The target is a NUDIX hydrolase from Chengkuizengella, or possibly one domain of it: MRPIKNITKAAITLNDKILLTKNKDKDGDYFLLPSEPQKSGEQLRVTLKRGFTTKSGYEIDVHEMLYVKEYMAEYYDNPEWEKETHQVDYYFKCNFSKDEITNANKLNLDKNIYEWIDLEALDGVRVYPEDLENILKYGHS

The starting design is a 74-residue minibinder: NLKGLSKKDQKEARRIMKQMKKIRAKIRKTAFLVTEAEDNGDKKKAAKYSKKLKKLRKKLERKYDRLLKVLAKQ

Co-folded model of the target and the binder:
């Protein structure tokens, strides 16, 4: 029996842009929020901070929870291994820590993985979750 | 953030944080080197630095685990 999977998602903003990860499928480029699956024995905010810091080498501050999205097995086309899937995604507002933003325009993020997208341009790109813009505008802690 | 710890545990936490800061700097530098090697078409260097980056991330993960155990004593 598979446990409930808790996935943390970082909405990292700087200079009216949001940091996303770049991915490809048969339909072209699409963008996701940086994420980290919750580690046993860690609070959600600790998991997200650790996951991002470990991958990027840059520290973030994790602030209010913006949204929670739940995925149940009935929403998937039924491969046998997904029939018991239960996943909860937790979206947090994040910023780079003050020490990191002192040189904000010189952050050496891997451009093959990360891309800064203008917040005003989100409706023009394939991004998931599809309601990300609403989450950012109307999310409450 | 360390005030709930004994002086011994505060010293250990600060030591781990210092080590983590050095590893984070290496991660940032190594990620740049991967990108630079890829931009130059140098597949051997890109693969070499990618392996180093993976090892650095694992090392930082272990330091994080240890730090969190120390902080849990608060």
């Amino acid at each position: 029996m598979r446990p409930i999977k808790n996935i943390t998602k970082a909405a990292i903003t700087l200079n009216d842009k949001i940091l996303l990860t770049k991915n490809k499928d048969k339909d072209g480029d699409y963008f996701l929020l940086p994420s980290e699956p919750q580690k046993s024995g860690e609070q959600l905010r600790v998991t997200l901070k650790r996951g991002f810091t470990t991958k990027s080498g840059y520290e973030i501050d994790v602030h209010e929870m913006l949204y929670v999205k739940e995925y149940m097995a009935e929403y998937y086309d039924n491969p046998e291994w997904e029939k018991e899937t239960h996943q909860v995604d937790y979206y947090f507002k994040c910023n780079f820590s003050k020490d990191e933003i002192t040189n904000a325009n010189k952050l050496n993020l891997d451009k093959n993985i990360y891309e800064w997208i203008d917040l005003e341009a989100l409706d023009g790109v394939r991004v998931y979750p599809e309601d990300l813009e609403n989450i950012l505008k109307y999310g409450h802690s | 953030n360390l005030k709930g710890l004994s002086k011994k545990d505060q010293k250990e936490a600060r030591r781990i944080m210092k080590q983590m800061k050095k590893i984070r700097a290496k991660i940032r530098k190594t990620a740049f080197l991967v990108t630079e090697a890829e931009d130059n078409g140098d597949k051997k260097k890109a693969a070499k630095y990618s392996k180093k980056l993976k090892k650095l991330r694992k090392k930082l993960e272990r330091k994080y685990d240890r730090l969190l155990k120390v902080l849990a004593k608060q």

The site combines a helical stretch of the target around Arg50, Thr53 and Thr54 with loops carrying Lys39, Gly57 and Asp110. The binder's first helix meets Gly57 and the Asp110 loop, while its second lies along the helical stretch. All structures and binding effects here are computed predictions and may be mistaken.

The first design carries T35N. Thr35, in the binder's first helix, hydrogen-bonds to the target's Asp110. Given this mutation, the binder is predicted to bind far better. Asn35 lies against the target's Lys111 and hydrogen-bonds to the backbone of Leu109 and Lys111, while the binder's Arg24 and Leu53 gain contacts elsewhere. An amide can both donate and accept hydrogen bonds, which probably suits this exposed loop backbone. This design becomes the current lead.

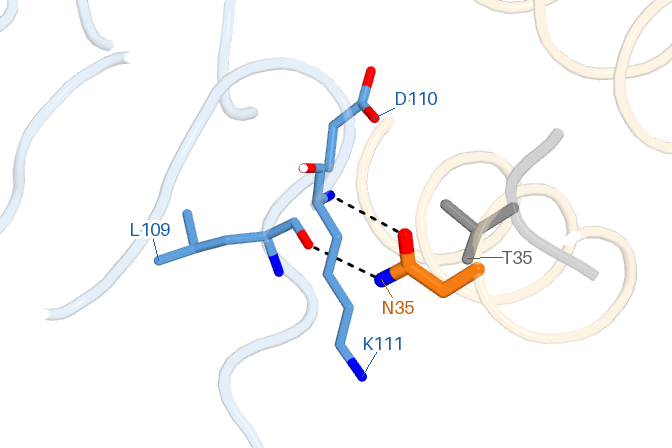
T35N beside the target's Leu109, Asp110 and Lys111, with the old side chain gray, the new one orange and target residues blue. Dashes in these pictures mark polar contacts in a single prediction; only those that persist from model to model count as bonds in the text.

Y64F removes the hydroxyl from a second-helix ring that rests against the target's Arg50. Predicted affinity is about level, and the lead stays. Phe64 keeps the contact, suggesting that the hydroxyl adds little.

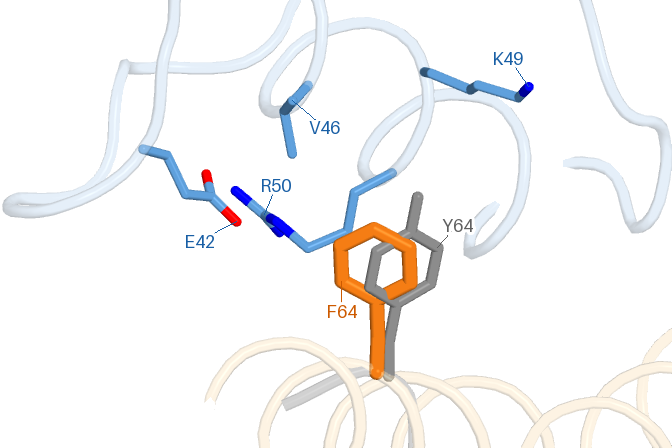
Y64F near the target's Val46, Lys49 and Arg50.

K11R alters a first-helix lysine with no lasting contact to the target. The modelled outcome is essentially no change. Arginine keeps the charge and likewise stays clear of the interface, so the mutation is set aside.

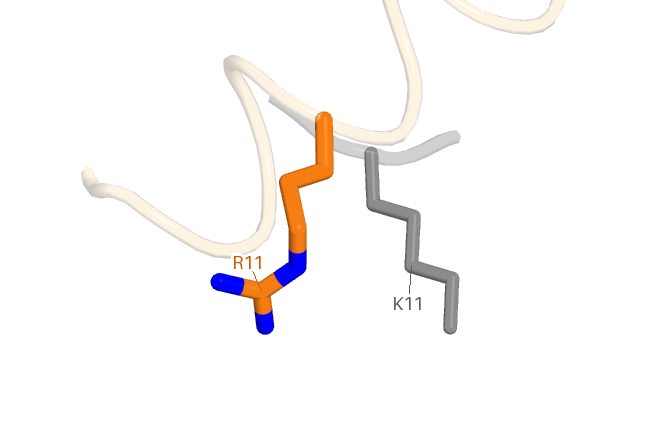
K11R, with no target residue near enough to draw.

The next design combines F32W, D39S and L60D. In the binder's first helix, Phe32 touches the target's Asn108 and Asp39 grazes its Lys111; in the second, Leu60 sits against its Thr54. With these mutations, the current lead is expected to remain the better binder. Trp32 still meets Asn108, Ser39 makes no stable contact, and Asp60 hydrogen-bonds to Thr54. Elsewhere the binder's Tyr64 gains contacts and its Arg24 loses some. Burying a charge in place of leucine may be costly, but no mutation can be singled out.

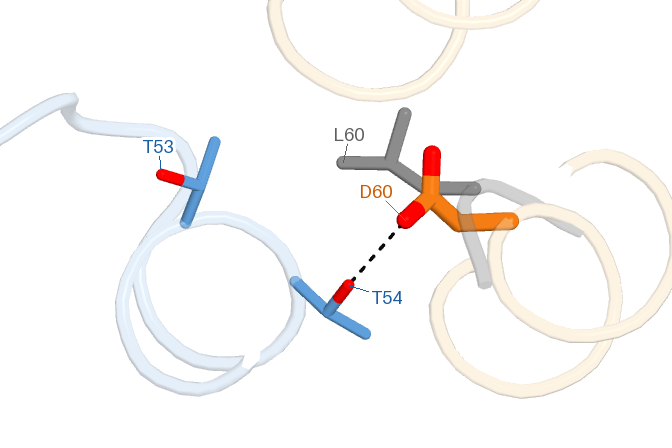
L60D beside the target's Thr53 and Thr54.

D65W replaces a second-helix aspartate that forms a salt bridge with the target's Lys39. The modelled complex is less tight than the lead's. Tryptophan gives up the bridge and leans on the target's Glu42, and its bulky ring may be a poor fit among these charged side chains.

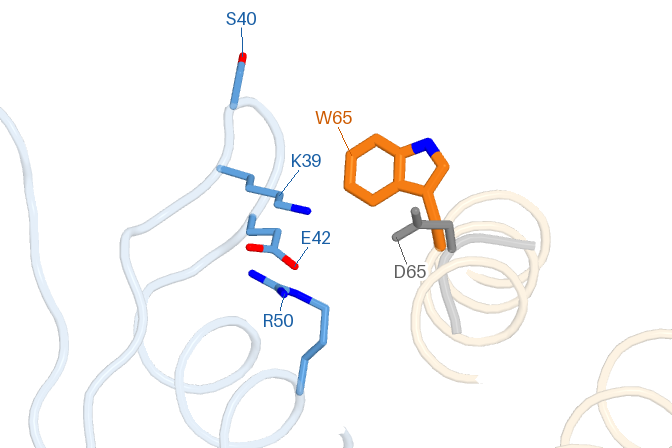
D65W among the target's Lys39, Glu42 and Arg50.

Y64Q exchanges the ring against the target's Arg50 for a flexible amide. This variant is computed to bind far worse. Gln64 still touches Arg50 and adds a hydrogen bond to the target's Thr54, but the binder's Arg24 loses its salt bridge to Glu100 and its Leu53 leaves Asp110. Since phenylalanine is tolerated, a flat aromatic surface seems to matter more here than hydrogen bonding.

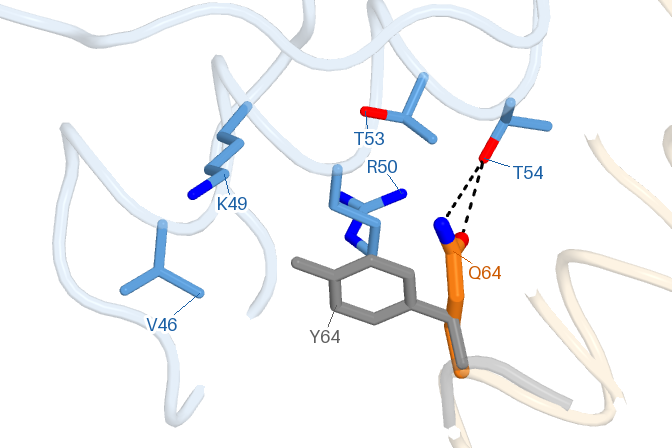
Y64Q near the target's Arg50, Thr53 and Thr54.

R24N shortens a well-connected residue of the first helix. Arg24 touches the target's Thr53, hydrogen-bonds to the Gly57 backbone, and forms salt bridges with Glu59 and Glu100. With asparagine here, binding is expected to be much weaker. Of those partners Asn24 retains only a touch on Gly57, apparently lacking the reach and charge to engage the glutamates.

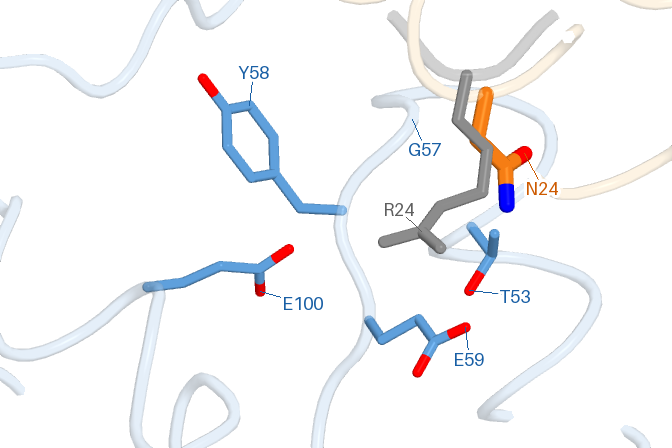
R24N facing the target's Thr53, Gly57, Glu59 and Glu100.

L60A, E61K and Y64L together remodel the second helix. Leu60 contacts the target's Thr54, Glu61 pairs with its Lys39 and Arg50, and Tyr64 rests on Arg50. The prediction is a large loss of affinity. No reliable bound arrangement emerges, so the new contacts are unknown. Placing lysine opposite two positive residues is a plausible cause, as is shrinking the neighbouring side chains.

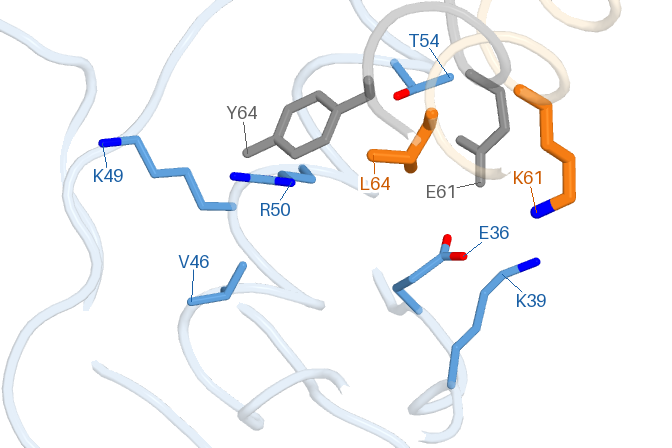
E61K and Y64L near the target's Lys39, Arg50 and Thr54.

E38N changes a first-helix glutamate that hydrogen-bonds to the target's Asn112. The computed effect on binding is negligible, and the lead stands. Asn38 makes a hydrogen bond to the same partner, so negative charge appears unnecessary.

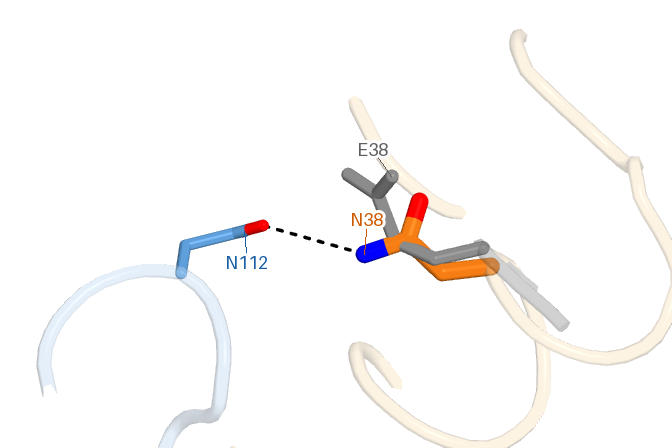
E38N beside the target's Asn112.

Another design joins R28Y, E38P and E61Y. The binder's Arg28 hydrogen-bonds to the target's Gly57 backbone and lies against Tyr58, Glu38 bonds to Asn112, and Glu61 pairs with Lys39 and Arg50. The lead is predicted to outperform this variant by a wide margin. The model cannot place it with confidence. Tyrosine supplies neither of the charges it replaces and proline tends to disrupt helices, so any of the mutations could contribute.

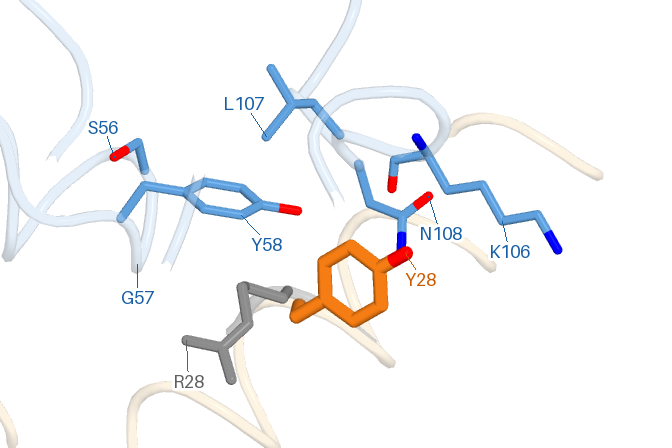
R28Y, with the variant laid onto the earlier design's pose, near the target's Gly57, Tyr58 and Asn108.

N35G removes the side chain that bonds to the backbone of the target's Leu109 and Lys111. The complex is expected to be far less tight than the lead's. Gly35 only brushes the target's Asp110 and Asn112, and the contacts that the binder's Arg24 and Leu53 gained with T35N disappear. This supports the amide's role as an anchor, though glycine may also loosen the helix.

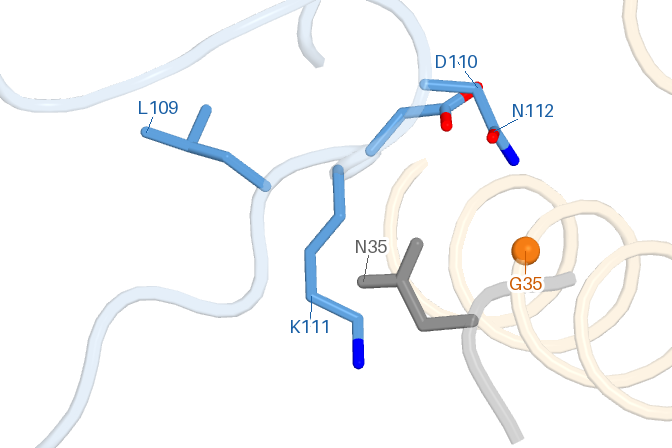
N35G beside the target's loop from Leu109 to Asn112.

N35K, R57K and Y64D come next, as a set. The binder's Asn35 holds the target's loop backbone, and Tyr64 meets Arg50. Its Arg57, in the second helix, lies along the target's Thr54 and Lys55, bonds to the Lys55 backbone and pairs with Asp110. The variant is predicted to bind far worse, and it yields no trustworthy model of the complex. Losing both the amide and the aromatic ring could account for this, so the effect of R57K remains unknown.

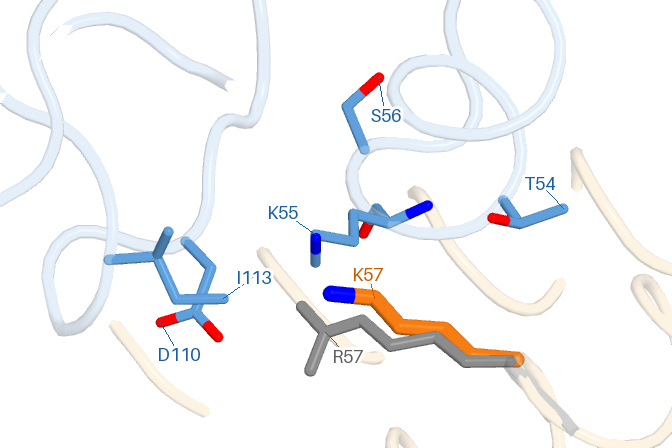
R57K, with the variant laid onto the earlier design's pose, near the target's Thr54, Lys55 and Asp110.

F32N, E61D and D65Q alter both helices. The binder's Phe32 touches the target's Asn108, Glu61 forms salt bridges with Lys39 and Arg50, and Asp65 pairs with Lys39. Given these mutations, the binder is predicted to bind better. Asn32 stays against Asn108, Asp61 keeps the Arg50 bridge and touches the target's Thr54, and Gln65 just skims Lys39 and Arg50. A polar residue may suit Asn108, or a shorter acid may fit more snugly, but several salt bridges are lost and the contacts do not clearly explain the gain. All three mutations pass into the new lead.

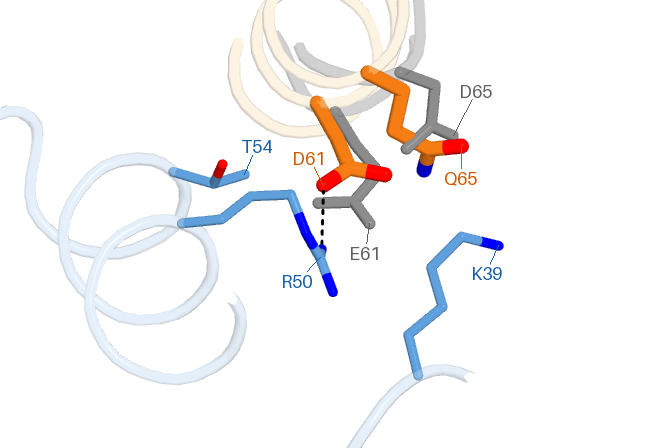
E61D and D65Q near the target's Lys39, Arg50 and Thr54.

A31G removes a first-helix methyl group that sits against the target's Asp110. Predicted affinity falls sharply, and no dependable binding geometry is found. Alanine probably provides both a close fit and a helix stability that glycine cannot.

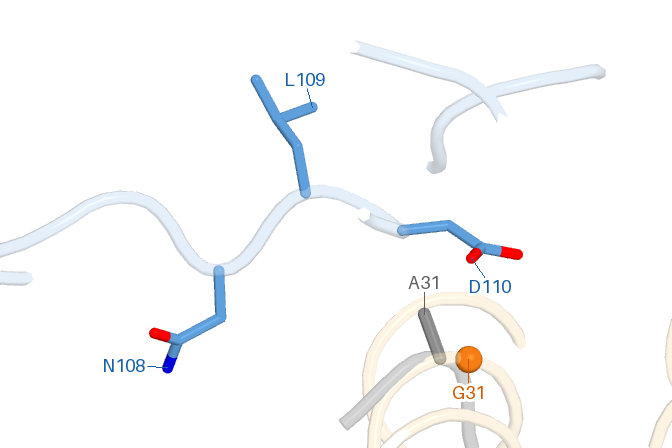
A31G beside the target's Asn108, Leu109 and Asp110.

R24A, A46Y and Y64F are then combined. The binder's Arg24 engages the target's Thr53, Gly57, Glu59 and Glu100; Ala46, in the second helix, has no regular partner; and Tyr64 meets the target's Arg50 and Thr53. The modelled outcome is a large loss. The binder shifts position, neither Ala24 nor Tyr46 holds a contact, and Phe64 keeps only Arg50. Contacts from the binder's Arg57, Leu60 and Asp61 also vanish. Harm from removing Arg24 would agree with R24N, but this design cannot isolate it.

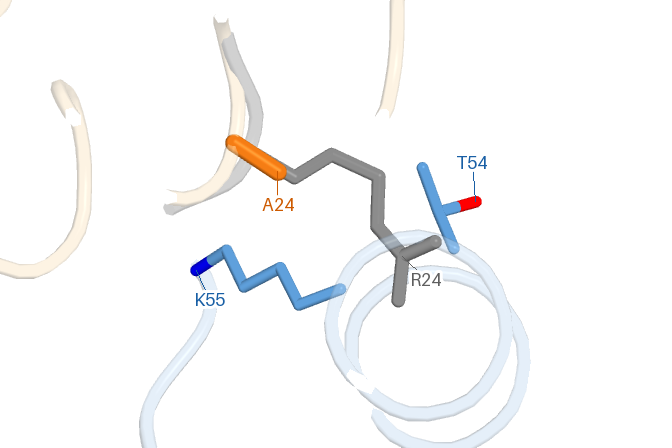
R24A, with the old binder laid onto the new pose, near the target's Thr54 and Lys55.

A46Y is now made alone, enlarging the binder alanine that has no regular partner on the target. The lead is expected to remain much the better binder. Tyr46 scarcely reaches the target's Asn112, so contacts do not explain the loss; the ring might disturb the binder's own packing. The preceding loss therefore cannot be assigned to R24A alone.

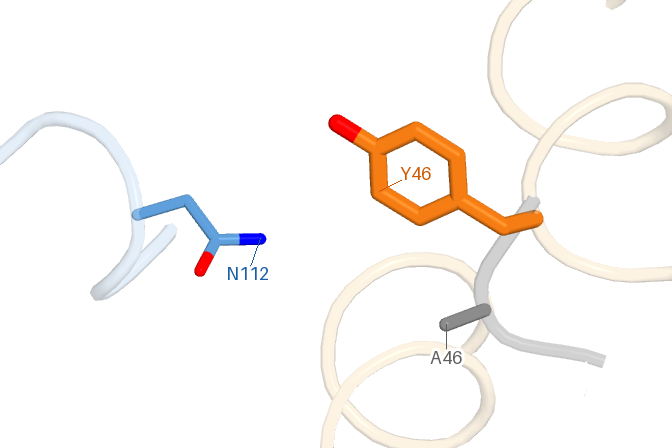
A46Y near the target's Asn112.

Q65D restores aspartate where the binder's glutamine lightly touches the target's Lys39 and Arg50. The modelled complex is about as tight as the lead's, which is retained. Asp65 forms salt bridges with both residues but also sits near the target's negative Glu42, and the effects may cancel. This suggests that the earlier gain owes more to F32N, E61D or both than to D65Q.

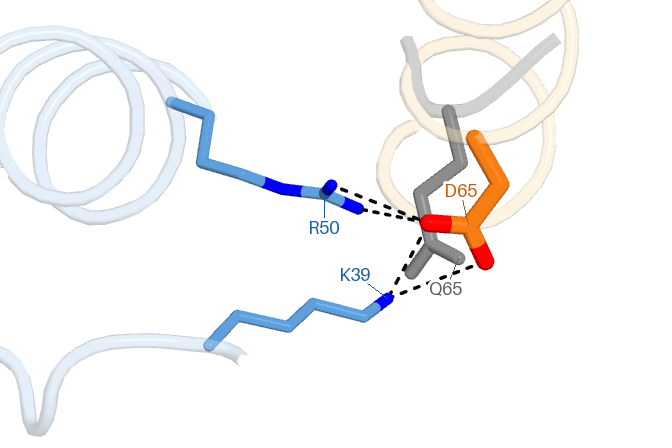
Q65D beside the target's Lys39 and Arg50.

The best design carries F32N, T35N, E61D and D65Q, and is predicted to bind far better than the start, with a confidently modelled interface: NLKGLSKKDQKEARRIMKQMKKIRAKIRKTANLVNEAEDNGDKKKAAKYSKKLKKLRKKLDRKYQRLLKVLAKQ

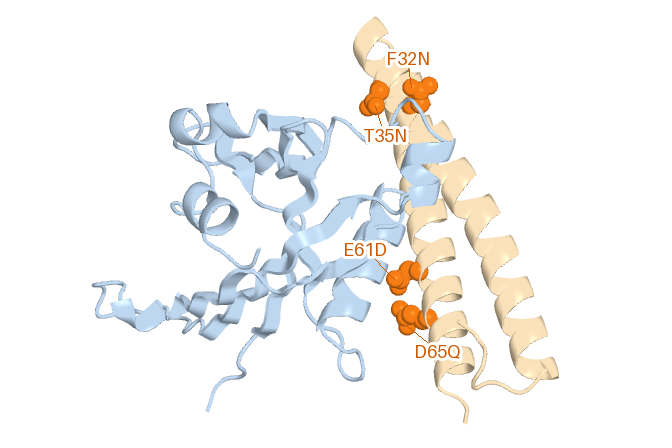
The final complex, with the target pale blue, the binder pale orange and side chains that differ from the start as orange spheres.

Against this target, the predictions favor a binder whose first helix offers asparagine at 35 for the Leu109 to Lys111 backbone, alanine at 31 against Asp110, and a long, positive arginine at 24 for Gly57 and Glu100. On the second helix they favor an aromatic ring at 64 against the target's Arg50, with an acid at 61 beside it, best as aspartate accompanied by Asn32. The binder's Arg28, Arg57 and Leu60 also carry the modelled interface, though none is tested alone. Positions 11, 38 and 65 tolerate the modest polar substitutions tried. The predictions argue against glycine at 31 or 35, a short side chain at 24, loss of the ring at 64, and bulky aromatics at 46 or 65.